Substitutions in a helical minibinder against a Prochlorococcus cupin

The surface that the binder covers is a patch of β-strands and adjoining loops on a cupin type-2 domain-containing protein from Prochlorococcus. An exposed phenylalanine lies among arginines and lysines, with two glutamates toward one end. The binder, 92 residues long, lays two helices across this patch. All structures and outcomes described here come from computation, not measurement.

Target sequence: MKLKKFVPFCFLFIGTLALPQPSLAEEKIEVIPIIQSSKGLSGKNFNYLEGKPELRLLKVKIPVGLKTPIHTHPSPMLIHVTRGRLKHVRGEEINFFRAGDAFIESNNGGPHYVKNVGKKPAILHVGVVSVVGMPTAINK

Starting binder: HLTPEEKKLIKAMGQLRNQLKFMQFDKDDIVSIRGQLKALGGGGDPAERAELERQLAITQREAADLQKEIEAHLKRHPTPEVKNIYAAFLAQ

The predicted pose of the binder on its target:
């Protein structure tokens, strides 16, 4: 049996003992990558399209138990899950995501779908790096 | 420099770790929902009970489906490295 060392150092009513303190570390602007990759979830590189550029930011709501059609994307996309739990299915490749998770869909990743496998409506924010006239998704 | 076999193994290990993480979430949710049902008791709000029972059924079904997917993944990748990940999860 391994003994867990738990050392609760709960202080302390000693609010009046002032030690000379350096000023506390100043709060700083943090830049924390949520996702950063040249590859999509499939493991394939993606390409930016040629044409008149058009960025899209979409909010996708998926009710409990519902799934998207099987589809592909002609443009690379960033997906950030802000609520819920998702199952992502591409053939035999199955991956799960929850609130706070992100993934990339490459424009050559192949047909897939997502399903809300949580107990609450799912919310995704989707950034699409596209061109004018190109649809966000192509249903199979 | 990884061989194609090593890349496939690393990918299969990562997929299993992802699946087991979410199995643990389902297990924790089931415990939590059952605790809320117990705290509500027989005299609690019927609408709240019905909602909790709905959530429990959804979570139990998704956990059962995920268990089948984990078993299928283990059959597709019958290597010691993948089996050891599953064994460690079961031993927690």
């Amino acid at each position: 049996m391994k003994l867990k060392k738990f050392v609760p150092f709960c202080f302390l009513f000693i609010g009046t003992l002032a030690l000379p303190q350096p000023s506390l570390a100043e709060e700083k602007i943090e830049v924390i990558p949520i996702i950063q990759s040249s590859k999509g979830l499939s493991g394939k590189n993606f390409n930016y399209l040629e044409g008149k550029p058009e960025l899209r930011l979409l909010k996708v709501k998926i009710p409990v138990g519902l799934k998207t059609p099987i589809h592909t994307h002609p443009s690379p996309m960033l997906i950030h899950v802000t609520r819920g739990r998702l199952k992502h299915v591409r053939g035999e490749e199955i991956n799960f995501f929850r609130a706070g998770d992100a993934f990339i869909e490459s424009n050559n990743g192949g047909p897939h779908y997502v399903k809300n496998v949580g107990k609450k409506p799912a919310i995704l924010h989707v950034g699409v790096v596209s061109v004018v006239g190109m649809p966000t998704a192509i249903n199979k | 420099h990884l061989t194609p076999e090593e890349k496939k193994l690393i990918k299969a290990m990562g997929q299993l770790r992802n699946q087991l993480k979410f199995m643990q979430f389902d297990k924790d949710d089931i415990v939590s929902i059952r605790g809320q049902l117990k705290a509500l008791g027989g005299g609690g709000d019927p609408a709240e009970r019905a909602e909790l029972e709905r959530q429990l059924a959804i979570t139990q079904r998704e956990a059962a489906d995920l268990q089948k997917e984990i078993e299928a993944h283990l059959k597709r990748h019958p290597t010691p490295e993948v089996k050891n990940i599953y064994a460690a999860f079961l031993a927690q």

Each step makes one substitution in the best design so far and is scored against that design for predicted binding.

Step 1. N18→R changes a residue in the binder's first helix that rests against target N95 and F96 and hydrogen-bonds to the F96 backbone. The variant is far inferior by the score and is dropped. No reliable bound arrangement emerges. Arginine is probably too long for a position so close to the target's main chain.

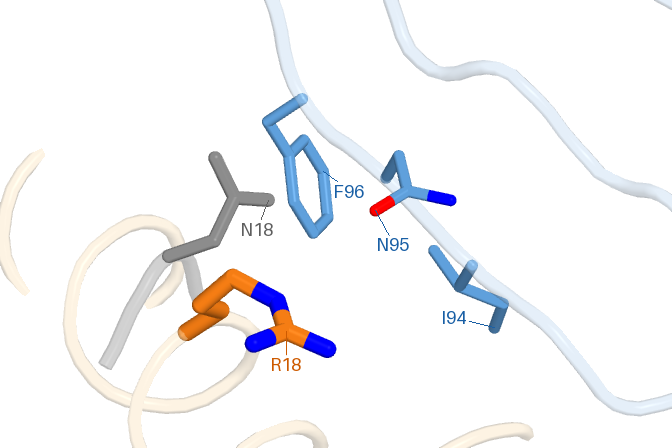
N18→R beside target I94, N95 and F96, with the old side chain in gray, the new one in orange and target residues in blue. Each close-up shows one of several predicted models, with close polar atoms joined by dashes; the text follows the consensus of the predictions, so the two can differ.

Step 2. D26→Y, also in the first helix, replaces an aspartate that forms a salt bridge with target R85. By the score the result is far superior, and it becomes the best design so far. Y26 packs against R85 and hydrogen-bonds to the backbone of target V117, while binder I58 gains contact with target V64. Tyrosine plausibly does two jobs, covering the arginine with its ring and reaching the loop with its hydroxyl.

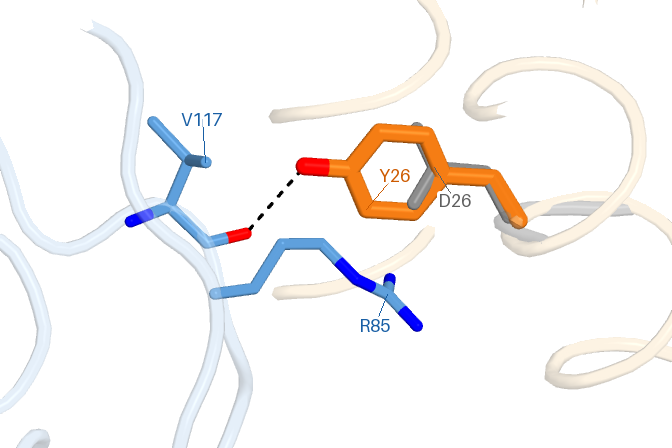
D26→Y with target R85 and V117.

Step 3. F25→T exchanges a first-helix ring that lies against target R98. This design scores as far inferior, so F25 stays. T25 hydrogen-bonds to R98 and binder K21 gains a salt bridge with target D101, but binder Y26 loses its packing on target R85. Exposed polar contacts, which compete with water, seem a poor trade for rings covering arginines.

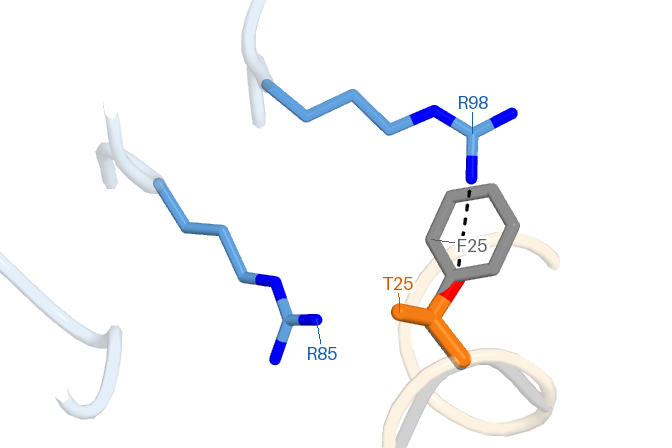
F25→T with target R85 and R98.

Step 4. R76→K alters a second-helix residue that both packs against target E92 and pairs with its charge. The score rates lysine inferior, and arginine is retained. K76 keeps the salt bridge without the packing. Elsewhere, binder I33 gains contact with target K119, and binder K11 loses a hydrogen bond to the backbone of target S42. Arginine's broad, flat end may supply surface that lysine's amine cannot.

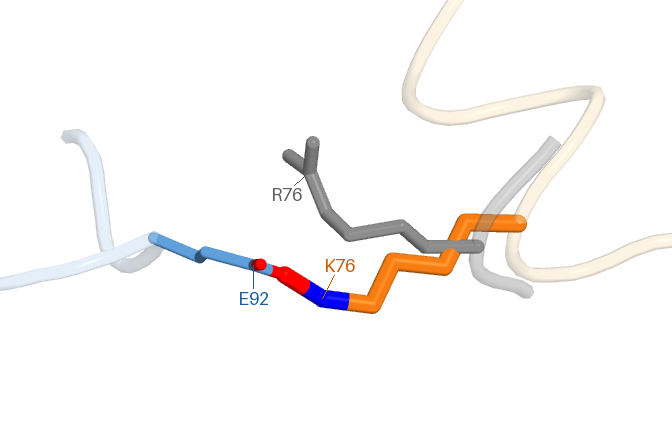
R76→K with target E92.

Step 5. L66→Q replaces the second-helix leucine that sits against target F96. The outcome is far inferior by the score, and the substitution is discarded. The complex cannot be modelled with confidence. Glutamine is not much larger than leucine, so the likely trouble is a polar amide where the phenylalanine needs a nonpolar neighbor.

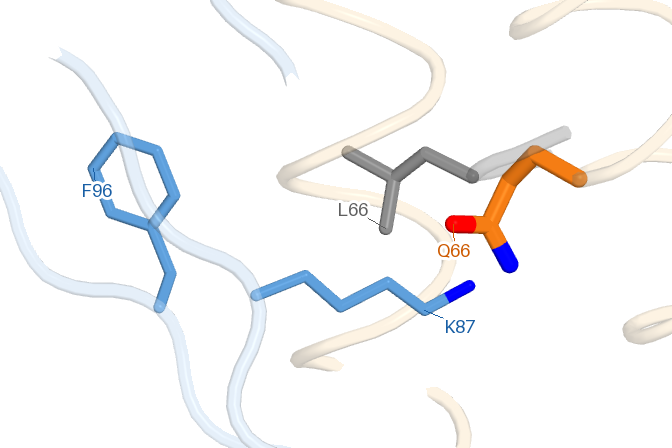
L66→Q with target K87 and F96.

Step 6. E69→M changes a second-helix glutamate that forms a salt bridge with target K87 and touches target I94. The two designs are about level by the score, and E69 remains. M69 packs against target K87, I94 and F96. The added nonpolar contact appears to make up for the lost charge pair.

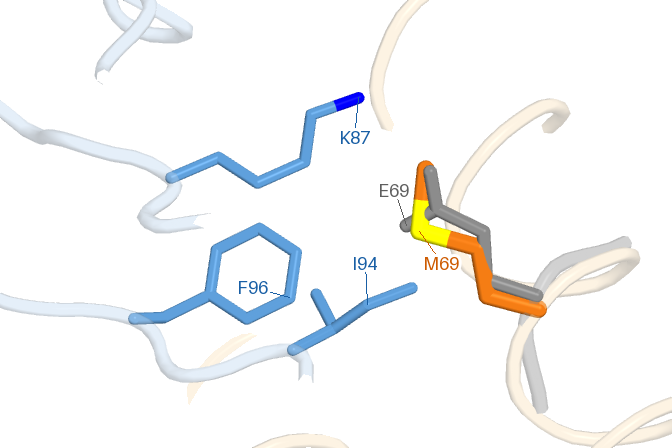
E69→M with target K87, I94 and F96.

Step 7. Q15→R acts on a first-helix residue that only grazes the target stretch from E92 to N95. By the score it is far inferior and goes no further. The prediction gives no dependable placement for the binder. Nearby glutamates might seem to invite a positive charge, but arginine may lack room here; the original light contacts do not settle the cause.

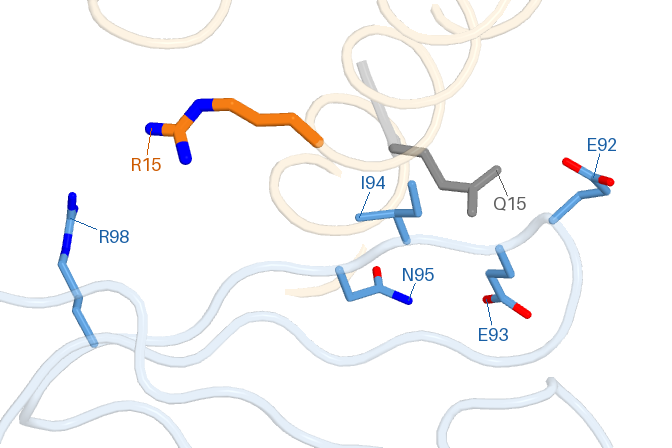
Q15→R with target E92, E93, I94, N95 and R98.

Step 8. Y26→L replaces the tyrosine that packs against target R85 and bonds to the target V117 backbone. Leucine proves far inferior by the score, so tyrosine stays. The variant has no trustworthy docked structure. Since both leucine and aspartate fall short, the position probably needs tyrosine's ring, reach or hydroxyl, and neither a nonpolar nor an acidic group is enough.

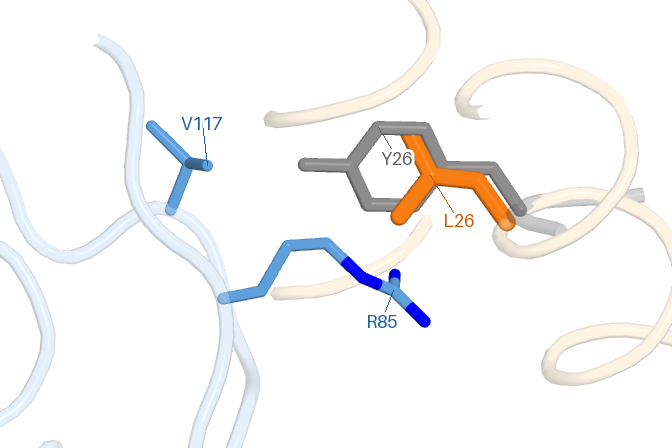
Y26→L, laid onto the earlier design's pose, with target R85 and V117.

Step 9. Q55→Y changes a second-helix glutamine lying against target K119. The score marks the variant as far inferior, and it is set aside. How it would sit on the target is uncertain. A large, rigid ring may crowd the loop carrying K119, where glutamine can bend to fit.

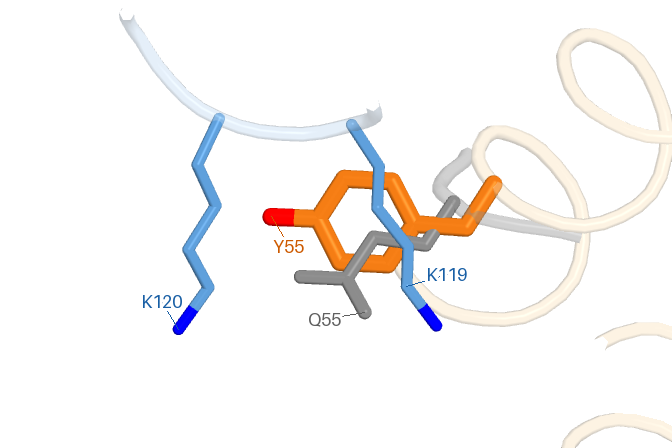
Q55→Y with target K119 and K120.

Step 10. Q19→M replaces a first-helix residue that touches target F96 and, in the current design, hydrogen-bonds to the backbone of target I94. The new design is superior by the score and is carried forward along with Y26. M19 gives up the hydrogen bond and packs against both I94 and F96. A flexible nonpolar chain probably suits these two hydrophobic residues better than an amide does.

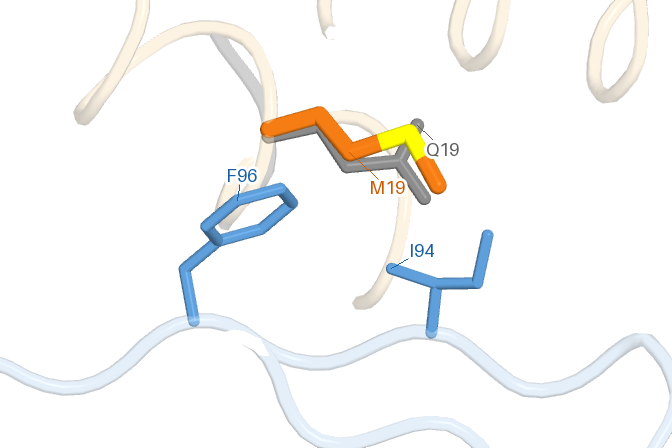
Q19→M with target I94 and F96.

Step 11. Q55→H returns to the glutamine resting on target K119. Histidine is inferior by the score and is not kept. H55 still packs against K119, so the contacts alone do not explain the decline. Together with the heavier loss for tyrosine, it suggests that rings fit poorly here, the larger one more so.

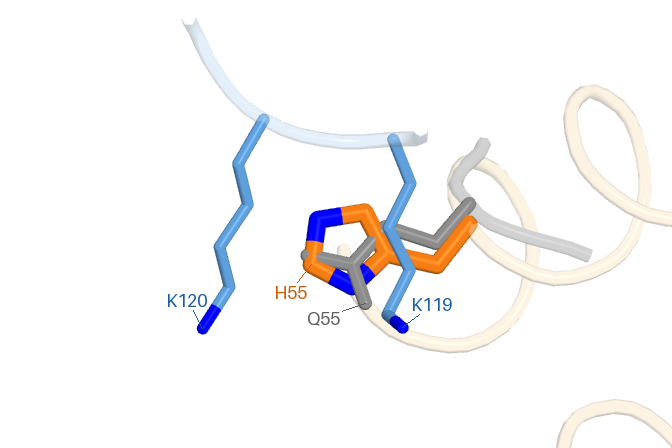
Q55→H with target K119 and K120.

Step 12. F22→M exchanges a first-helix ring that touches four target residues: R85, F96, F97 and R98. The score finds this variant inferior, leaving F22 in place. M22 reaches only R85 and F96. Binder Y26 also loses its packing on target R85, binder R76 its packing on target E92, and binder K11 its bond to target S42. Methionine seems too narrow to fill the site and steady the surrounding interface.

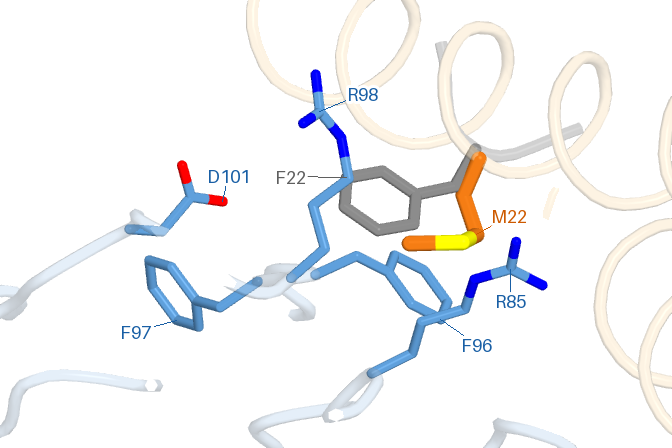
F22→M with target R85, F96, F97, R98 and D101.

Step 13. E62→D shortens a second-helix residue that pairs with target K115 and packs against target V117. The design comes out far inferior by the score, and glutamate is retained. No convincing complex is predicted. Because the charge is unchanged, length is the likely issue: aspartate may be unable to reach the lysine while covering the valine.

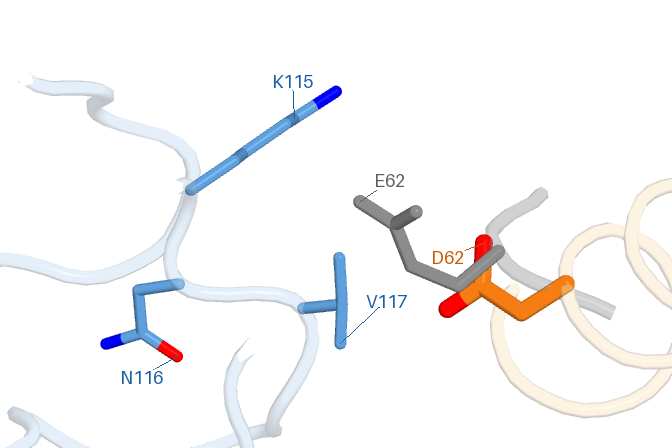
E62→D with target K115, N116 and V117.

Step 14. F22→Y adds a hydroxyl to the ring nestled among target R85, F96, F97 and R98. By the score, tyrosine is far inferior, and it is rejected. The binder's position becomes unreliable in the model. The site probably fits phenylalanine closely, leaving the hydroxyl without space or a suitable partner.

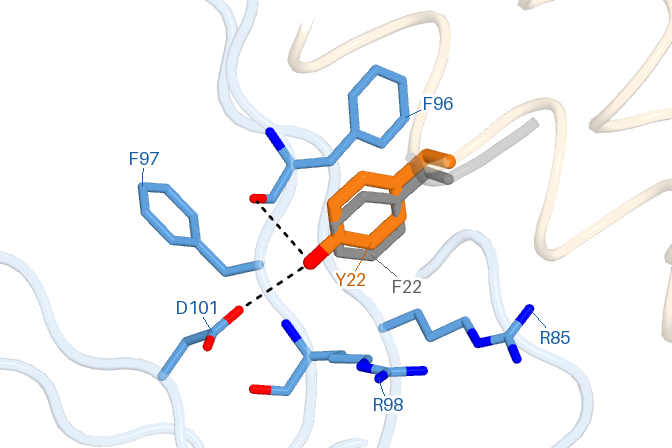
F22→Y with target R85, F96, F97, R98 and D101.

Step 15. N18→H replaces the asparagine that touches target F96 and bonds to its backbone. This variant ranks as far inferior by the score, so N18 stays. H18 keeps both interactions and also touches target N95, yet binder M19 loses contact with F96 and binder D29 loses a salt bridge with target K119. Like arginine, histidine may be too bulky here, shifting the helix and disturbing other contacts.

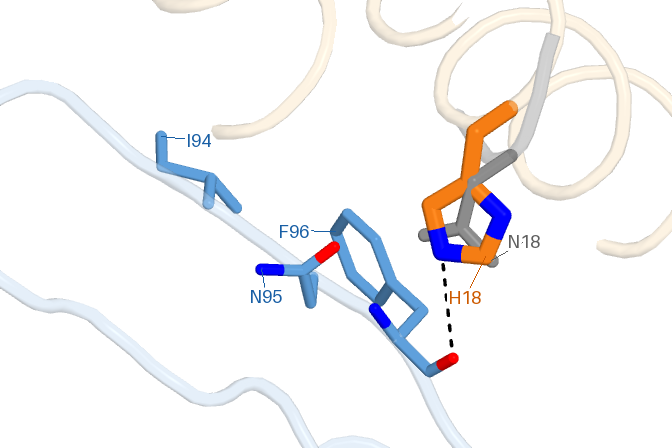
N18→H with target I94, N95 and F96.

Step 16. D29→N alters a first-helix aspartate that forms salt bridges with target R85 and K119. The result is far inferior by the score and is not adopted. Its bound structure cannot be assigned with confidence. Asparagine has nearly the same shape, which points to the negative charge as the feature needed between these two basic residues.

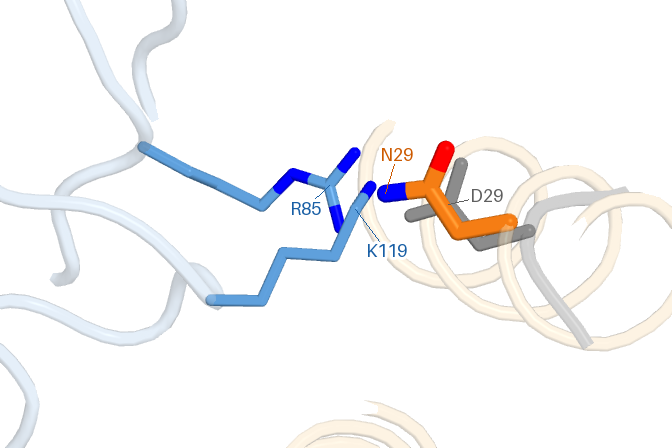
D29→N, laid onto the earlier design's pose, with target R85 and K119.

Step 17. F22→D swaps out the ring that contacts target R85, F96, F97 and R98. Far inferior by the score, the variant is dropped. It yields no credible binding geometry. Despite the two nearby arginines, a small acid likely leaves the site unfilled and puts charge against nonpolar surface. Of the residues tried here, phenylalanine fares best.

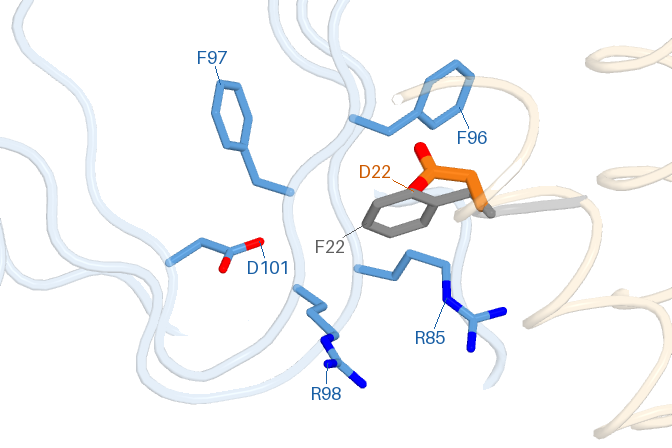
F22→D, laid onto the earlier design's pose, with target R85, F96, F97, R98 and D101.

Step 18. I58→V trims a second-helix residue that packs against target V64. The score is essentially unchanged, and the design keeps I58. V58 still touches V64, although binder K11 loses its hydrogen bond to target S42. The extra methyl group of isoleucine apparently matters little.

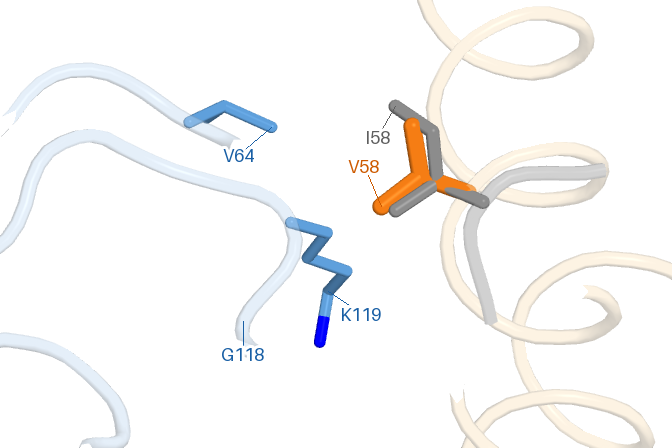
I58→V with target V64, G118 and K119.

Step 19. E69→D shortens the glutamate that pairs with target K87 and touches target I94. The variant is superior by the score and becomes the best design so far. D69 keeps both interactions, while binder K11 loses its packing on target E93 but retains the salt bridge. The contacts do not explain the gain. Possibly the shorter chain gives up less freedom when it pairs with the lysine.

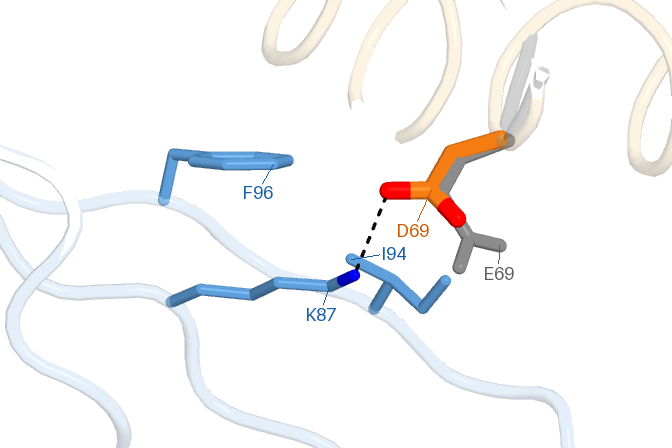
E69→D with target K87, I94 and F96.

The best design overall carries D26→Y, Q19→M and E69→D. It is far superior to the starting binder by the score, and its interface is predicted with confidence.

Final binder: HLTPEEKKLIKAMGQLRNMLKFMQFYKDDIVSIRGQLKALGGGGDPAERAELERQLAITQREAADLQKDIEAHLKRHPTPEVKNIYAAFLAQ

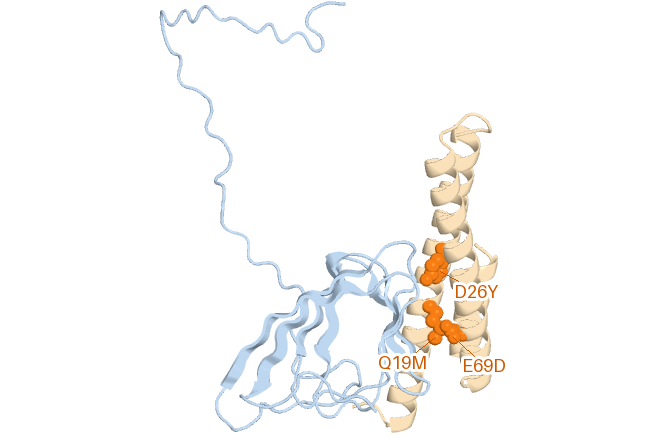
The whole final complex, with the target in pale blue, the binder in pale orange and the side chains that differ from the start as orange spheres.

For this target, the predictions favor a closely fitted nonpolar center around target F96. The binder supplies it with phenylalanine at 22, leucine at 66 and methionine at 19, while a compact asparagine at 18 bonds to the target backbone. They also favor rings against the target's arginines: binder F25 on R98, and binder Y26 on R85 with a hydrogen bond to the V117 backbone.

Around this center, the predictions favor complementary charges of suitable length: aspartate at binder position 29 for target R85 and K119, glutamate at 62 for target K115, aspartate at 69 for target K87, and arginine at 76 for target E92. There is some latitude at binder position 69, where methionine matches glutamate, and at 58, where valine matches isoleucine.

The binder changes to avoid, by these predictions, are bulkier residues at 18, arginine at 15, rings at 55, added polarity at 22 or 66, and removal of the rings at 22, 25 or 26. Even conservative substitutions, such as neutralizing D29, shortening E62 or putting lysine at 76, are expected to weaken binding.